The target is the FDX-ACB domain of the phenylalanine--tRNA ligase beta subunit from Leptospira biflexa serovar Patoc.

Target sequence: SHFPQGQLDLSLIMNESDPTESFANLVKTLRIPELESVFVQTIFQGESVGEGKKSVTYRFILMSYDKTFTQDRFKELSDRLVETAKSNGYSLR

Starting antibody Fv, numbered sequentially along each chain: VH: EVQLVQSGAEVKKPGASVKVSCKASGYTFINFAMHWVRQAPGQGLEWIGYIATNSGTTTYRRKFQGRVTMTADTSTSTVYMELSSLRSEDTAVYYCARNSDKYSAFAYWGQGTLVTVSS VL: DVQVTQSPSSLSASVGDRVTITCRSSQSLVDSEGTNELSWYLHKPGKAPQLLIYEASNRASGVPDRFSGSGSGTDFTLTISSLQPEDFATYYCQQSVSTTRTFGQGTKVEIK

A model of the two together, with the target as the first chain:
């Protein structure tokens, strides 16, 4: 069977002035073999996020080169991205 | 094993600055932010802020903005917290703290640094 | 800022007593993954704080079974099922749902 593309979105609260690339670069250092690309999908600012803060949604494109993603592997990768964010001072939206 | 070792006690006069260090070992320094927490005599724990060690970006509690500066030196795996324009109410034990590998709660703490501000 | 408030501020108890401390938040502490971002710490003079409970109900490594956490959303409880001499200390809840952290004011548990 063919290998469908996986996709994960993660929305993080950070200071308005924080560079969006910091988290993306950090994730690249994890050397996740399935990670094809990461990019900013949306940025949101408003009362619900808080004064001086922004919500940045990152989209992760995941590819398997030799087998179909299992639900367990997909969950494992999602958890790793969440743990990385929390370890580096980000809050999840 | 994760260890956070802080610099020694300081005595300062009002208006001065103090810089407390926290040297980390036993883990990959740039993978975890470092938080600072203090406790003044007779008071509860008070969170001051954190520094993201991979980028140097900081978040401070509003009451400390303008008076606190946190920096990180990746070559020595050391975080510094500098508090300026010291007042007597800044007398406290200052702790560095790091979250667990997998959750946000502070699993690792430095031994604490007493800063005394007196005339 | 997200505020958390503990009750009571202090209590007196004897060895063997069951102790209950509450923590209430000004807003939900549930993050987008469904995790309750509430932790409990023990603090004794001259020592660093010690993590007891993370994510509302999970005991940290090495923490005795007599400590348990419960609750969700805005209302949380720390229970010590049978107080031991080493448990006389001040206890703090902490929220970590936002980029800033907030500790409760503390609950001092004293020997009766």
């Amino acid at each position: 069977s063919h290998f469908p593309q996986g996709q994960l979105d993660l929305s993080l609260i950070m200071n308005e002035s924080d560079p969006t690339e910091s988290f993306a670069n950090l994730v690249k250092t994890l050397r996740i073999p399935e990670l094809e690309s990461v990019f900013v999908q949306t940025i949101f600012q408003g009362e619900s996020v808080g004064e001086g803060k922004k919500s940045v949604t990152y989209r992760f494109i995941l590819m398997s080169y030799d087998k179909t993603f299992t639900q367990d592997r997909f969950k494992e990768l999602s958890d790793r991205l969440v743990e990385t964010a929390k370890s580096n001072g980000y809050s999840l939206r | 094993e994760v260890q956070l070792v802080q610099s020694g006690a300081e005595v300062k006069k009002p208006g001065a600055s103090v810089k407390v260090s926290c040297k980390a070992s036993g883990y990959t320094f740039i993978n975890f932010a470092m938080h600072w927490v203090r406790q003044a005599p007779g008071q509860g724990l008070e969170w001051i802020g954190y520094i993201a060690t991979n980028s140097g970006t900081t978040t401070y509690r509003r009451k400390f903005q303008g008076r606190v500066t946190m920096t990180a030196d990746t070559s020595t795996s050391t975080v510094y917290m500098e508090l300026s324009s010291l007042r007597s109410e800044d007398t406290a034990v200052y702790y560095c703290a790091r979250n667990s590998d997998k959750y946000s709660a502070f699993a690792y703490w430095g031994q604490g640094t007493l800063v005394t501000v007196s005339s | 800022d997200v505020q958390v408030t503990q009750s009571p501020s202090s209590l007196s108890a004897s060895v063997g007593d069951r102790v209950t401390i509450t923590c209430r938040s000004s807003q939900s502490l549930v993050d987008s993954e469904g995790t309750n971002e509430l932790s409990w710490y023990l603090h004794k003079p001259g020592k660093a704080p010690q993590l007891l409970i993370y994510e509302a109900s999970n005991r940290a490594s090495g923490v005795p079974d007599r400590f348990s956490g419960s609750g969700s959303g805005t209302d949380f409880t720390l229970t010590i099922s049978s107080l031991q001499p080493e448990d006389f200390a001040t206890y703090y809840c902490q929220q970590s749902v936002s980029t800033t952290r907030t500790f409760g004011q503390g609950t001092k548990v004293e020997i009766k």

All structures here are models, and the binding effects estimated from them have not been tested experimentally.

## Light Thr99 to Asn

In the starting design, light Thr99 of CDR-L3 rests against target Ile13 and hydrogen-bonds to Lys53 and, through its backbone, Ser91. Mutation to Asn is predicted to strengthen binding, and this variant becomes the current lead.

Asn keeps those bonds, shifts its packing to target Met14 and adds a hydrogen bond to Asn15. Its amide probably suits this polar patch by reaching more partners than a hydroxyl. Elsewhere, light Glu55 gains a salt bridge to target Lys86.

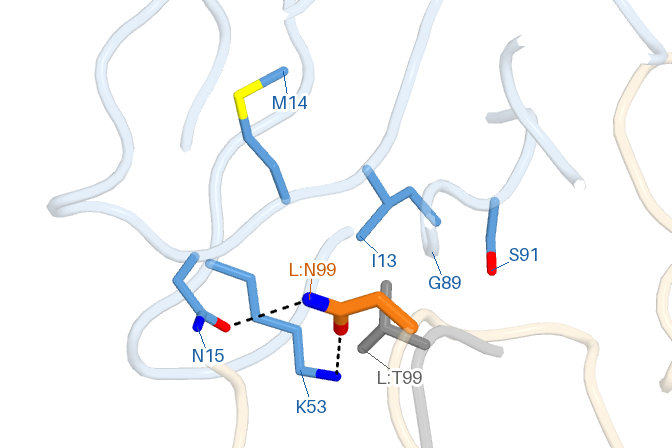
Light Thr99 (gray) to Asn (orange), with target Ile13, Met14, Asn15, Lys53 and Ser91 in blue. These views use one predicted model apiece and draw its polar contacts as dashes; the description keeps to bonds found in a majority of the models.

## Heavy Ser55 to Thr

Heavy Ser55 in CDR-H2 only grazes target Ser22. With Thr in its place, computed binding goes down. The contact remains marginal, so the added methyl group appears to offer nothing, although the contacts do not explain the loss.

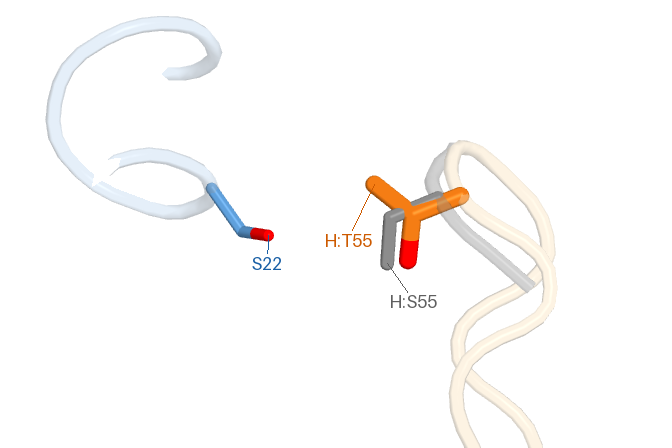
Heavy Ser55 to Thr, beside target Ser22.

## Light Ser32 to Glu

Light Ser32 in CDR-L1 lies against target Arg93 and hydrogen-bonds to its backbone. The Glu variant is predicted to bind more weakly.

Glu forms a salt bridge and a backbone-to-backbone hydrogen bond with Arg93, but the hydroxyl's bond disappears, and light Glu33 now sits near the like charge of target Asp79. These costs may outweigh the new ion pair.

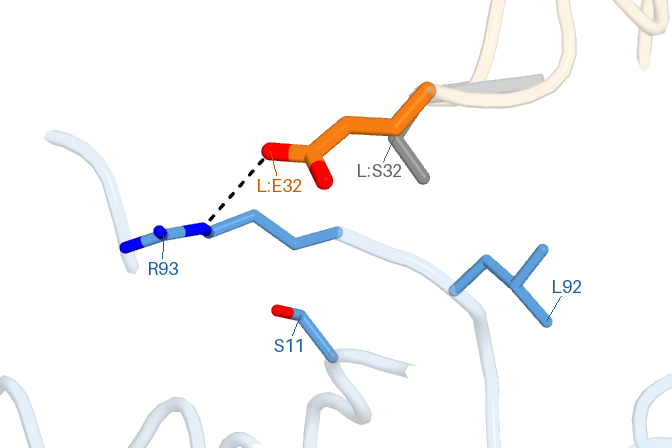
Light Ser32 to Glu, with target Ser11, Leu92 and Arg93.

## Light Thr100 to Val

Light Thr100 in CDR-L3 hydrogen-bonds to target Lys53. Replacing it with Val is predicted to diminish binding. Val has a similar shape but no hydroxyl, and it merely brushes the lysine. The missing bond is a likely cause, though the salt bridge from light Glu55 to target Lys86 is also lost.

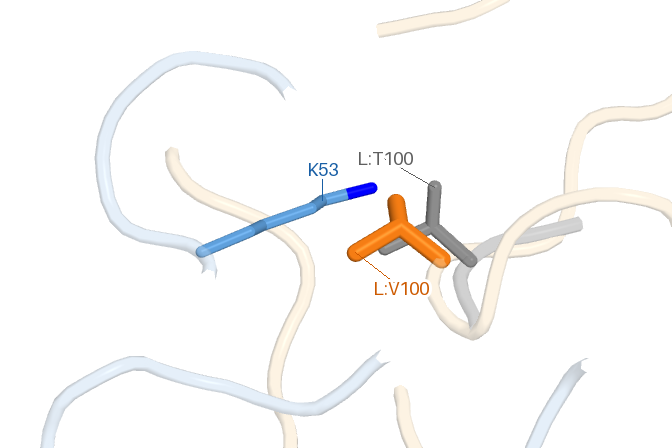
Light Thr100 to Val, beside target Lys53.

## Heavy Lys102 to Ser

Heavy Lys102 in CDR-H3 leans against target Glu83. Shortening it to Ser is predicted to weaken binding. Ser still touches Glu83, so the penalty may reflect the removal of positive charge near an acid. Hydrogen bonds from light Ser32 to target Arg93 and from light Thr100 to target Lys53 also vanish.

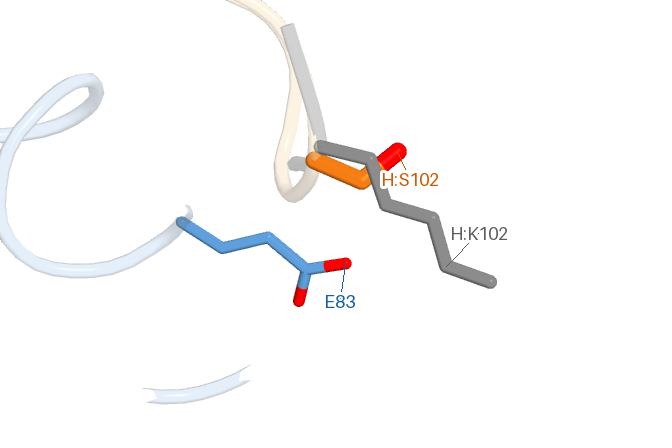
Heavy Lys102 to Ser, beside target Glu83.

## Heavy Ser104 to Gln

Heavy Ser104, also in CDR-H3, makes glancing contact with target Lys86. The Gln variant is predicted to bind far worse. Its complex cannot be modeled reliably, leaving no new contacts to interpret. One possibility is that the longer side chain lacks room here.

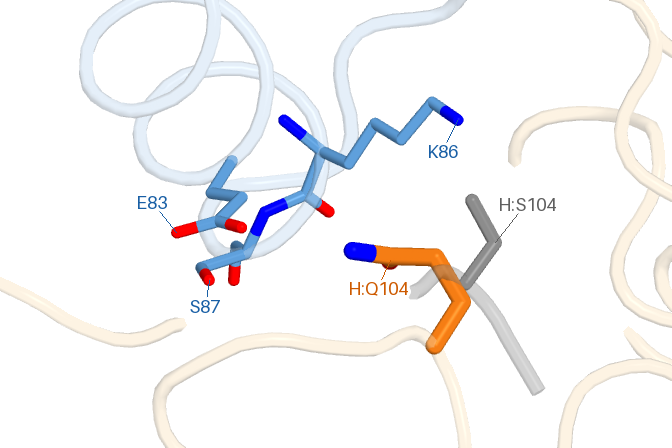
Heavy Ser104 to Gln, with target Glu83, Lys86 and Ser87.

## Light Ser32 to Tyr

The current lead retains light Ser32 and its hydrogen bond to the backbone of target Arg93. When Tyr replaces it, computed binding goes down. The ring lies against target Leu10, Leu92 and Arg93, but the bond is gone and light Glu33 loses contact with Leu92. Broader packing seems a poor exchange for a well-placed small hydroxyl.

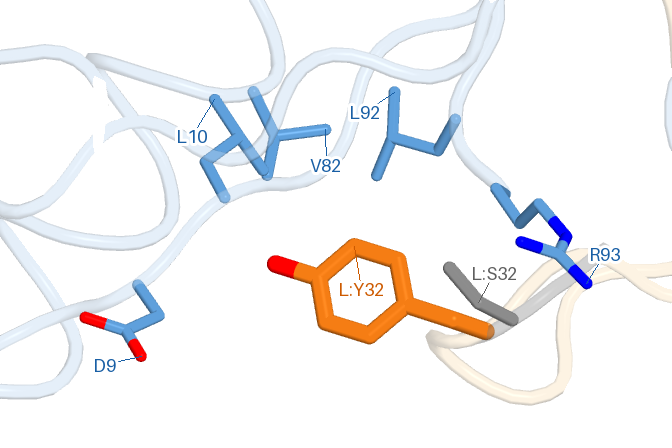
Light Ser32 to Tyr, with target Leu10, Leu92 and Arg93.

## Light Glu33 to Arg

Light Glu33 in CDR-L1 touches target Leu92, and in the starting design it lies near the acidic Asp79. Reversing its charge with Arg is predicted to boost binding, and the mutation is carried forward.

Arg forms a salt bridge with target Asp79, hydrogen-bonds to Ser78 and lies along Val82 and Leu92. Matching the acid while covering nonpolar surface probably outweighs its proximity to the positive target Lys75.

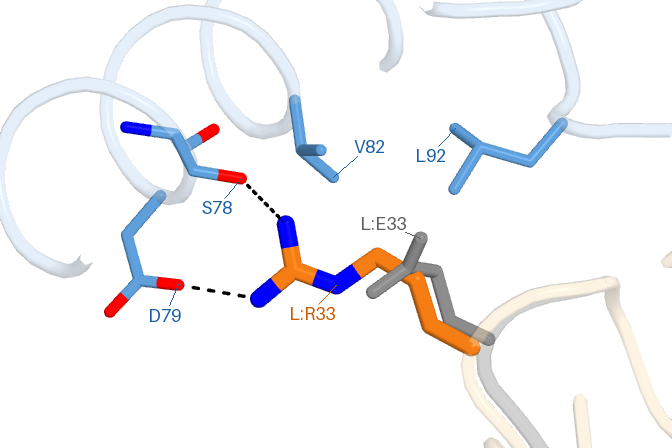
Light Glu33 to Arg, with target Ser78, Asp79, Val82 and Leu92.

## Light Asn99 to Thr

Light Asn99 contacts target Met14 and hydrogen-bonds to Asn15, Lys53 and Ser91. Restoring the original Thr gives a variant predicted to bind worse than the current lead.

Thr holds on to Lys53 and Ser91 but gives up Met14 and Asn15, and light Glu55 loses its salt bridge to target Lys86. This largely mirrors the first variant, supporting a preference for the amide with either Glu or Arg at light position 33.

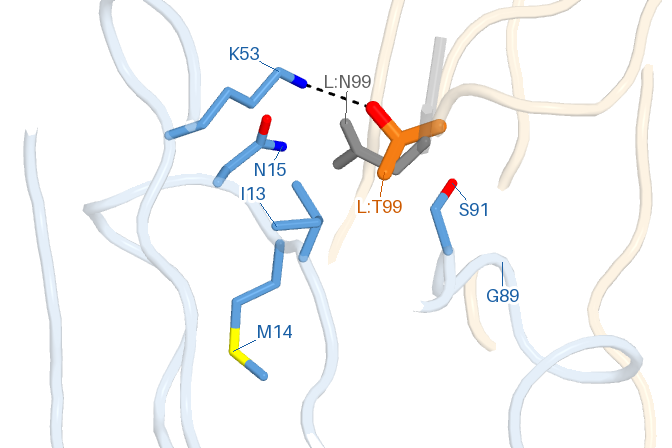
Light Asn99 to Thr, with target Met14, Asn15, Lys53 and Ser91.

## Heavy Asn54 to Phe

Heavy Asn54 in CDR-H2 hydrogen-bonds to target Asn88. With Phe, computed binding goes up slightly, and the variant becomes the current lead. The ring gives up that bond and settles against target Asn25, Leu26 and Thr29 on a helix. Trading a polar interaction for buried surface may explain why the net gain is small.

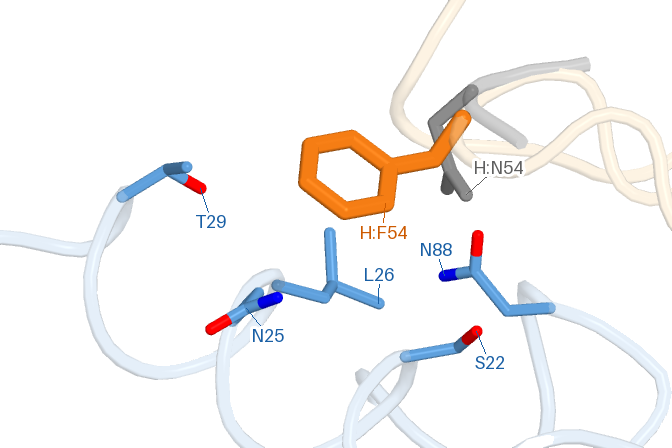
Heavy Asn54 to Phe, with target Asn25, Leu26, Thr29 and Asn88.

## Light Ser32 to Leu

Light Ser32, now next to light Arg33, still hydrogen-bonds to the backbone of target Arg93. Mutation to Leu is predicted to weaken binding.

Leu touches Arg93 and bonds to it backbone to backbone, while light Asp31 loses its salt bridge to target Lys86. Glu, Tyr and Leu differ widely in chemistry, yet all are larger than Ser and none reproduces its side-chain bond, which suggests a shared cause.

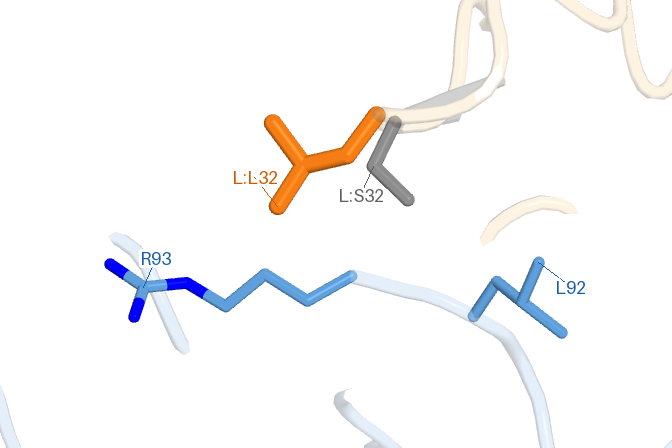
Light Ser32 to Leu, with target Leu92 and Arg93.

## Heavy Phe106 to Met

Heavy Phe106 in CDR-H3 has no persistent contact with the target. The Met variant is predicted to bind more tightly and becomes the current lead.

Met makes no lasting contact either, but light Arg33 bonds to target Ser78, the backbone of light Ser96 bonds to target Ser91, and light Asn99 rests against target Lys53. The effect is presumably indirect, perhaps because a flexible side chain lets the loops settle differently.

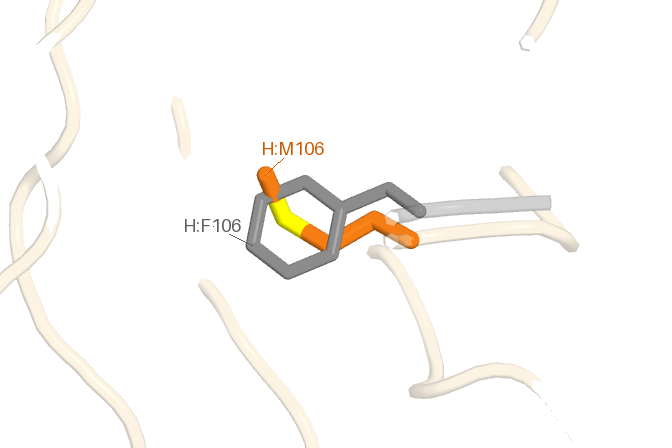
Heavy Phe106 to Met, with no target residue near enough to draw.

## Heavy Phe32 to Thr

Heavy Phe32 in CDR-H1 sits against target Ser87. Substituting Thr leaves computed binding about the same, and the current lead keeps Phe. Thr only skims target Ser87 and Asn88, suggesting that the ring's contact contributes little.

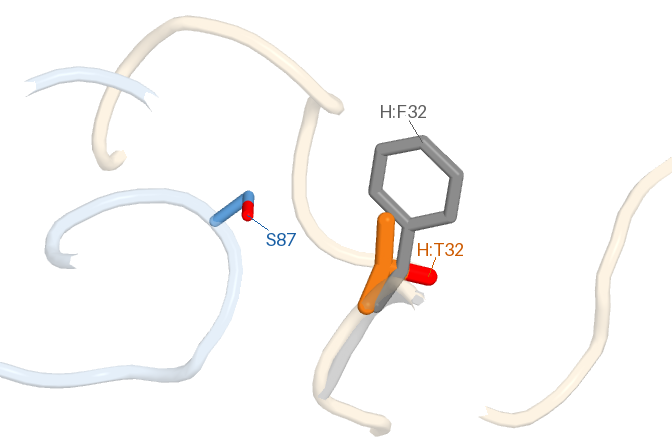
Heavy Phe32 to Thr, beside target Ser87.

## Light Arg101 to Tyr

Light Arg101 in CDR-L3 has faint contact with target Gly89 and Ser91. Tyr is predicted to make little difference to binding and is not adopted. It hydrogen-bonds to the Gly89 backbone, but bonds elsewhere are lost, including that from light Asn99 to target Asn15. The gains and losses may cancel.

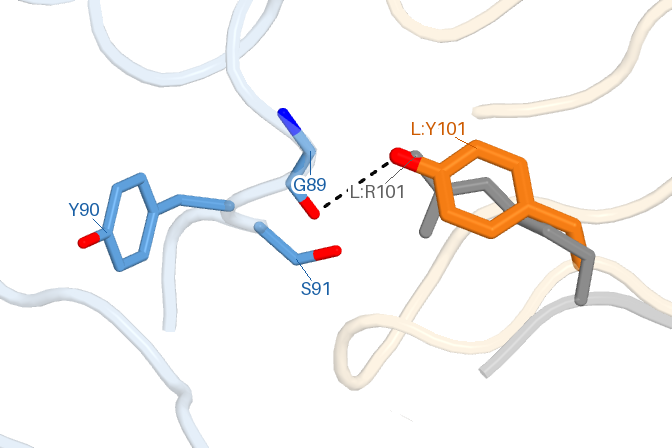
Light Arg101 to Tyr, with target Gly89, Tyr90 and Ser91.

## Heavy Asp101 to Tyr

Heavy Asp101 in CDR-H3 scarcely reaches target Glu83 and Ser87. With Tyr, computed binding is essentially unchanged, so Asp stays. The ring engages these residues no more closely, which probably explains why so different a side chain is tolerated.

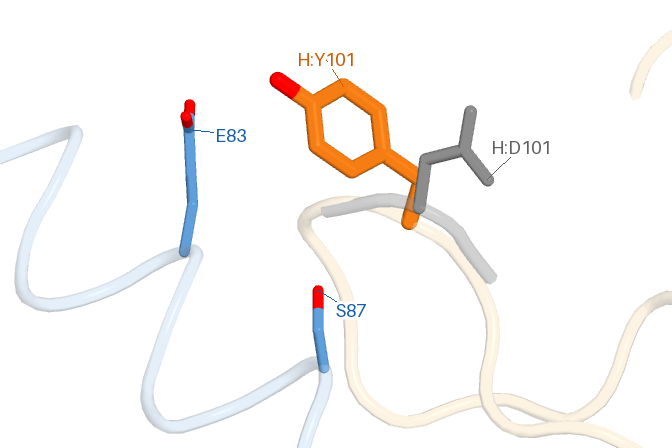
Heavy Asp101 to Tyr, with target Glu83 and Ser87.

## Light Val97 to Thr

Light Val97 in CDR-L3 lightly contacts target Ile13, Ser91 and Leu92. The Thr variant is predicted to bind about as well as the current lead and is not carried forward. Thr just grazes Ser91, and its hydroxyl finds no partner on the target, consistent with a minor role for this side chain.

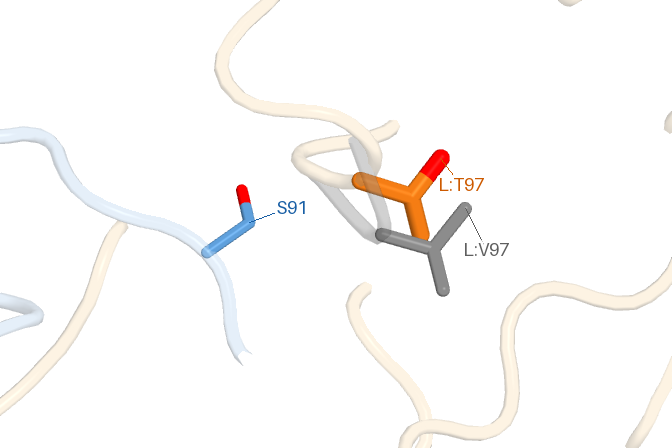
Light Val97 to Thr, beside target Ser91.

## The resulting design and the target's preferences

The best design overall combines light Thr99 to Asn, light Glu33 to Arg, heavy Asn54 to Phe and heavy Phe106 to Met. It is predicted to bind far better than the starting antibody, and its interface is modeled with confidence.

Final sequence: VH: EVQLVQSGAEVKKPGASVKVSCKASGYTFINFAMHWVRQAPGQGLEWIGYIATFSGTTTYRRKFQGRVTMTADTSTSTVYMELSSLRSEDTAVYYCARNSDKYSAMAYWGQGTLVTVSS VL: DVQVTQSPSSLSASVGDRVTITCRSSQSLVDSRGTNELSWYLHKPGKAPQLLIYEASNRASGVPDRFSGSGSGTDFTLTISSLQPEDFATYYCQQSVSNTRTFGQGTKVEIK

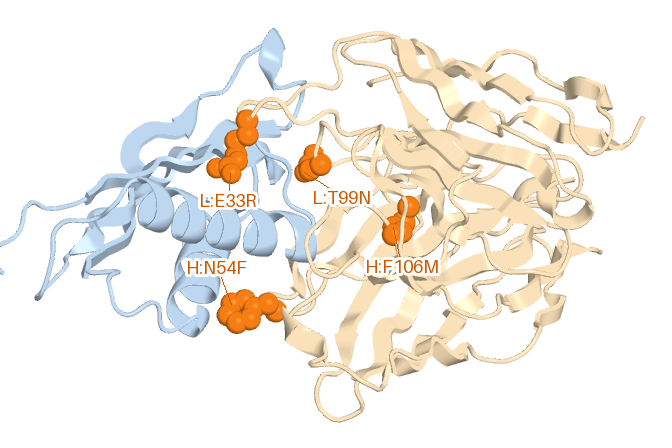
The final complex, with the target pale blue, the binder pale orange and the side chains that differ from the start as orange spheres.

The modeled interface centers on the target stretch from Ser78 to Arg93. Light Asp31, Glu37 and Glu55 form salt bridges with target Lys86, while heavy Asn31, Ala33, Tyr50 and Asn99 hydrogen-bond along target Lys86 to Gly89. These binder positions are never mutated, so their importance is inferred from structure alone.

In the light chain, the predictions favor a long, positive side chain at position 33 facing target Asp79, and an amide at 99 that reaches target Asn15 and Lys53. They also favor small hydroxyl-bearing residues, Ser at 32 for the backbone of target Arg93 and Thr at 100 for target Lys53. In the heavy chain, they favor Lys at 102 near target Glu83, Met at 106 behind the interface and, slightly, an aromatic ring at 54 against target Leu26.

Heavy positions 32 and 101 and light positions 97 and 101 tolerate the substitutions tried without predicted benefit. The predictions argue against an acid at light 33, removing the hydroxyl at light 100, and enlarging light Ser32, heavy Ser55 or, above all, heavy Ser104.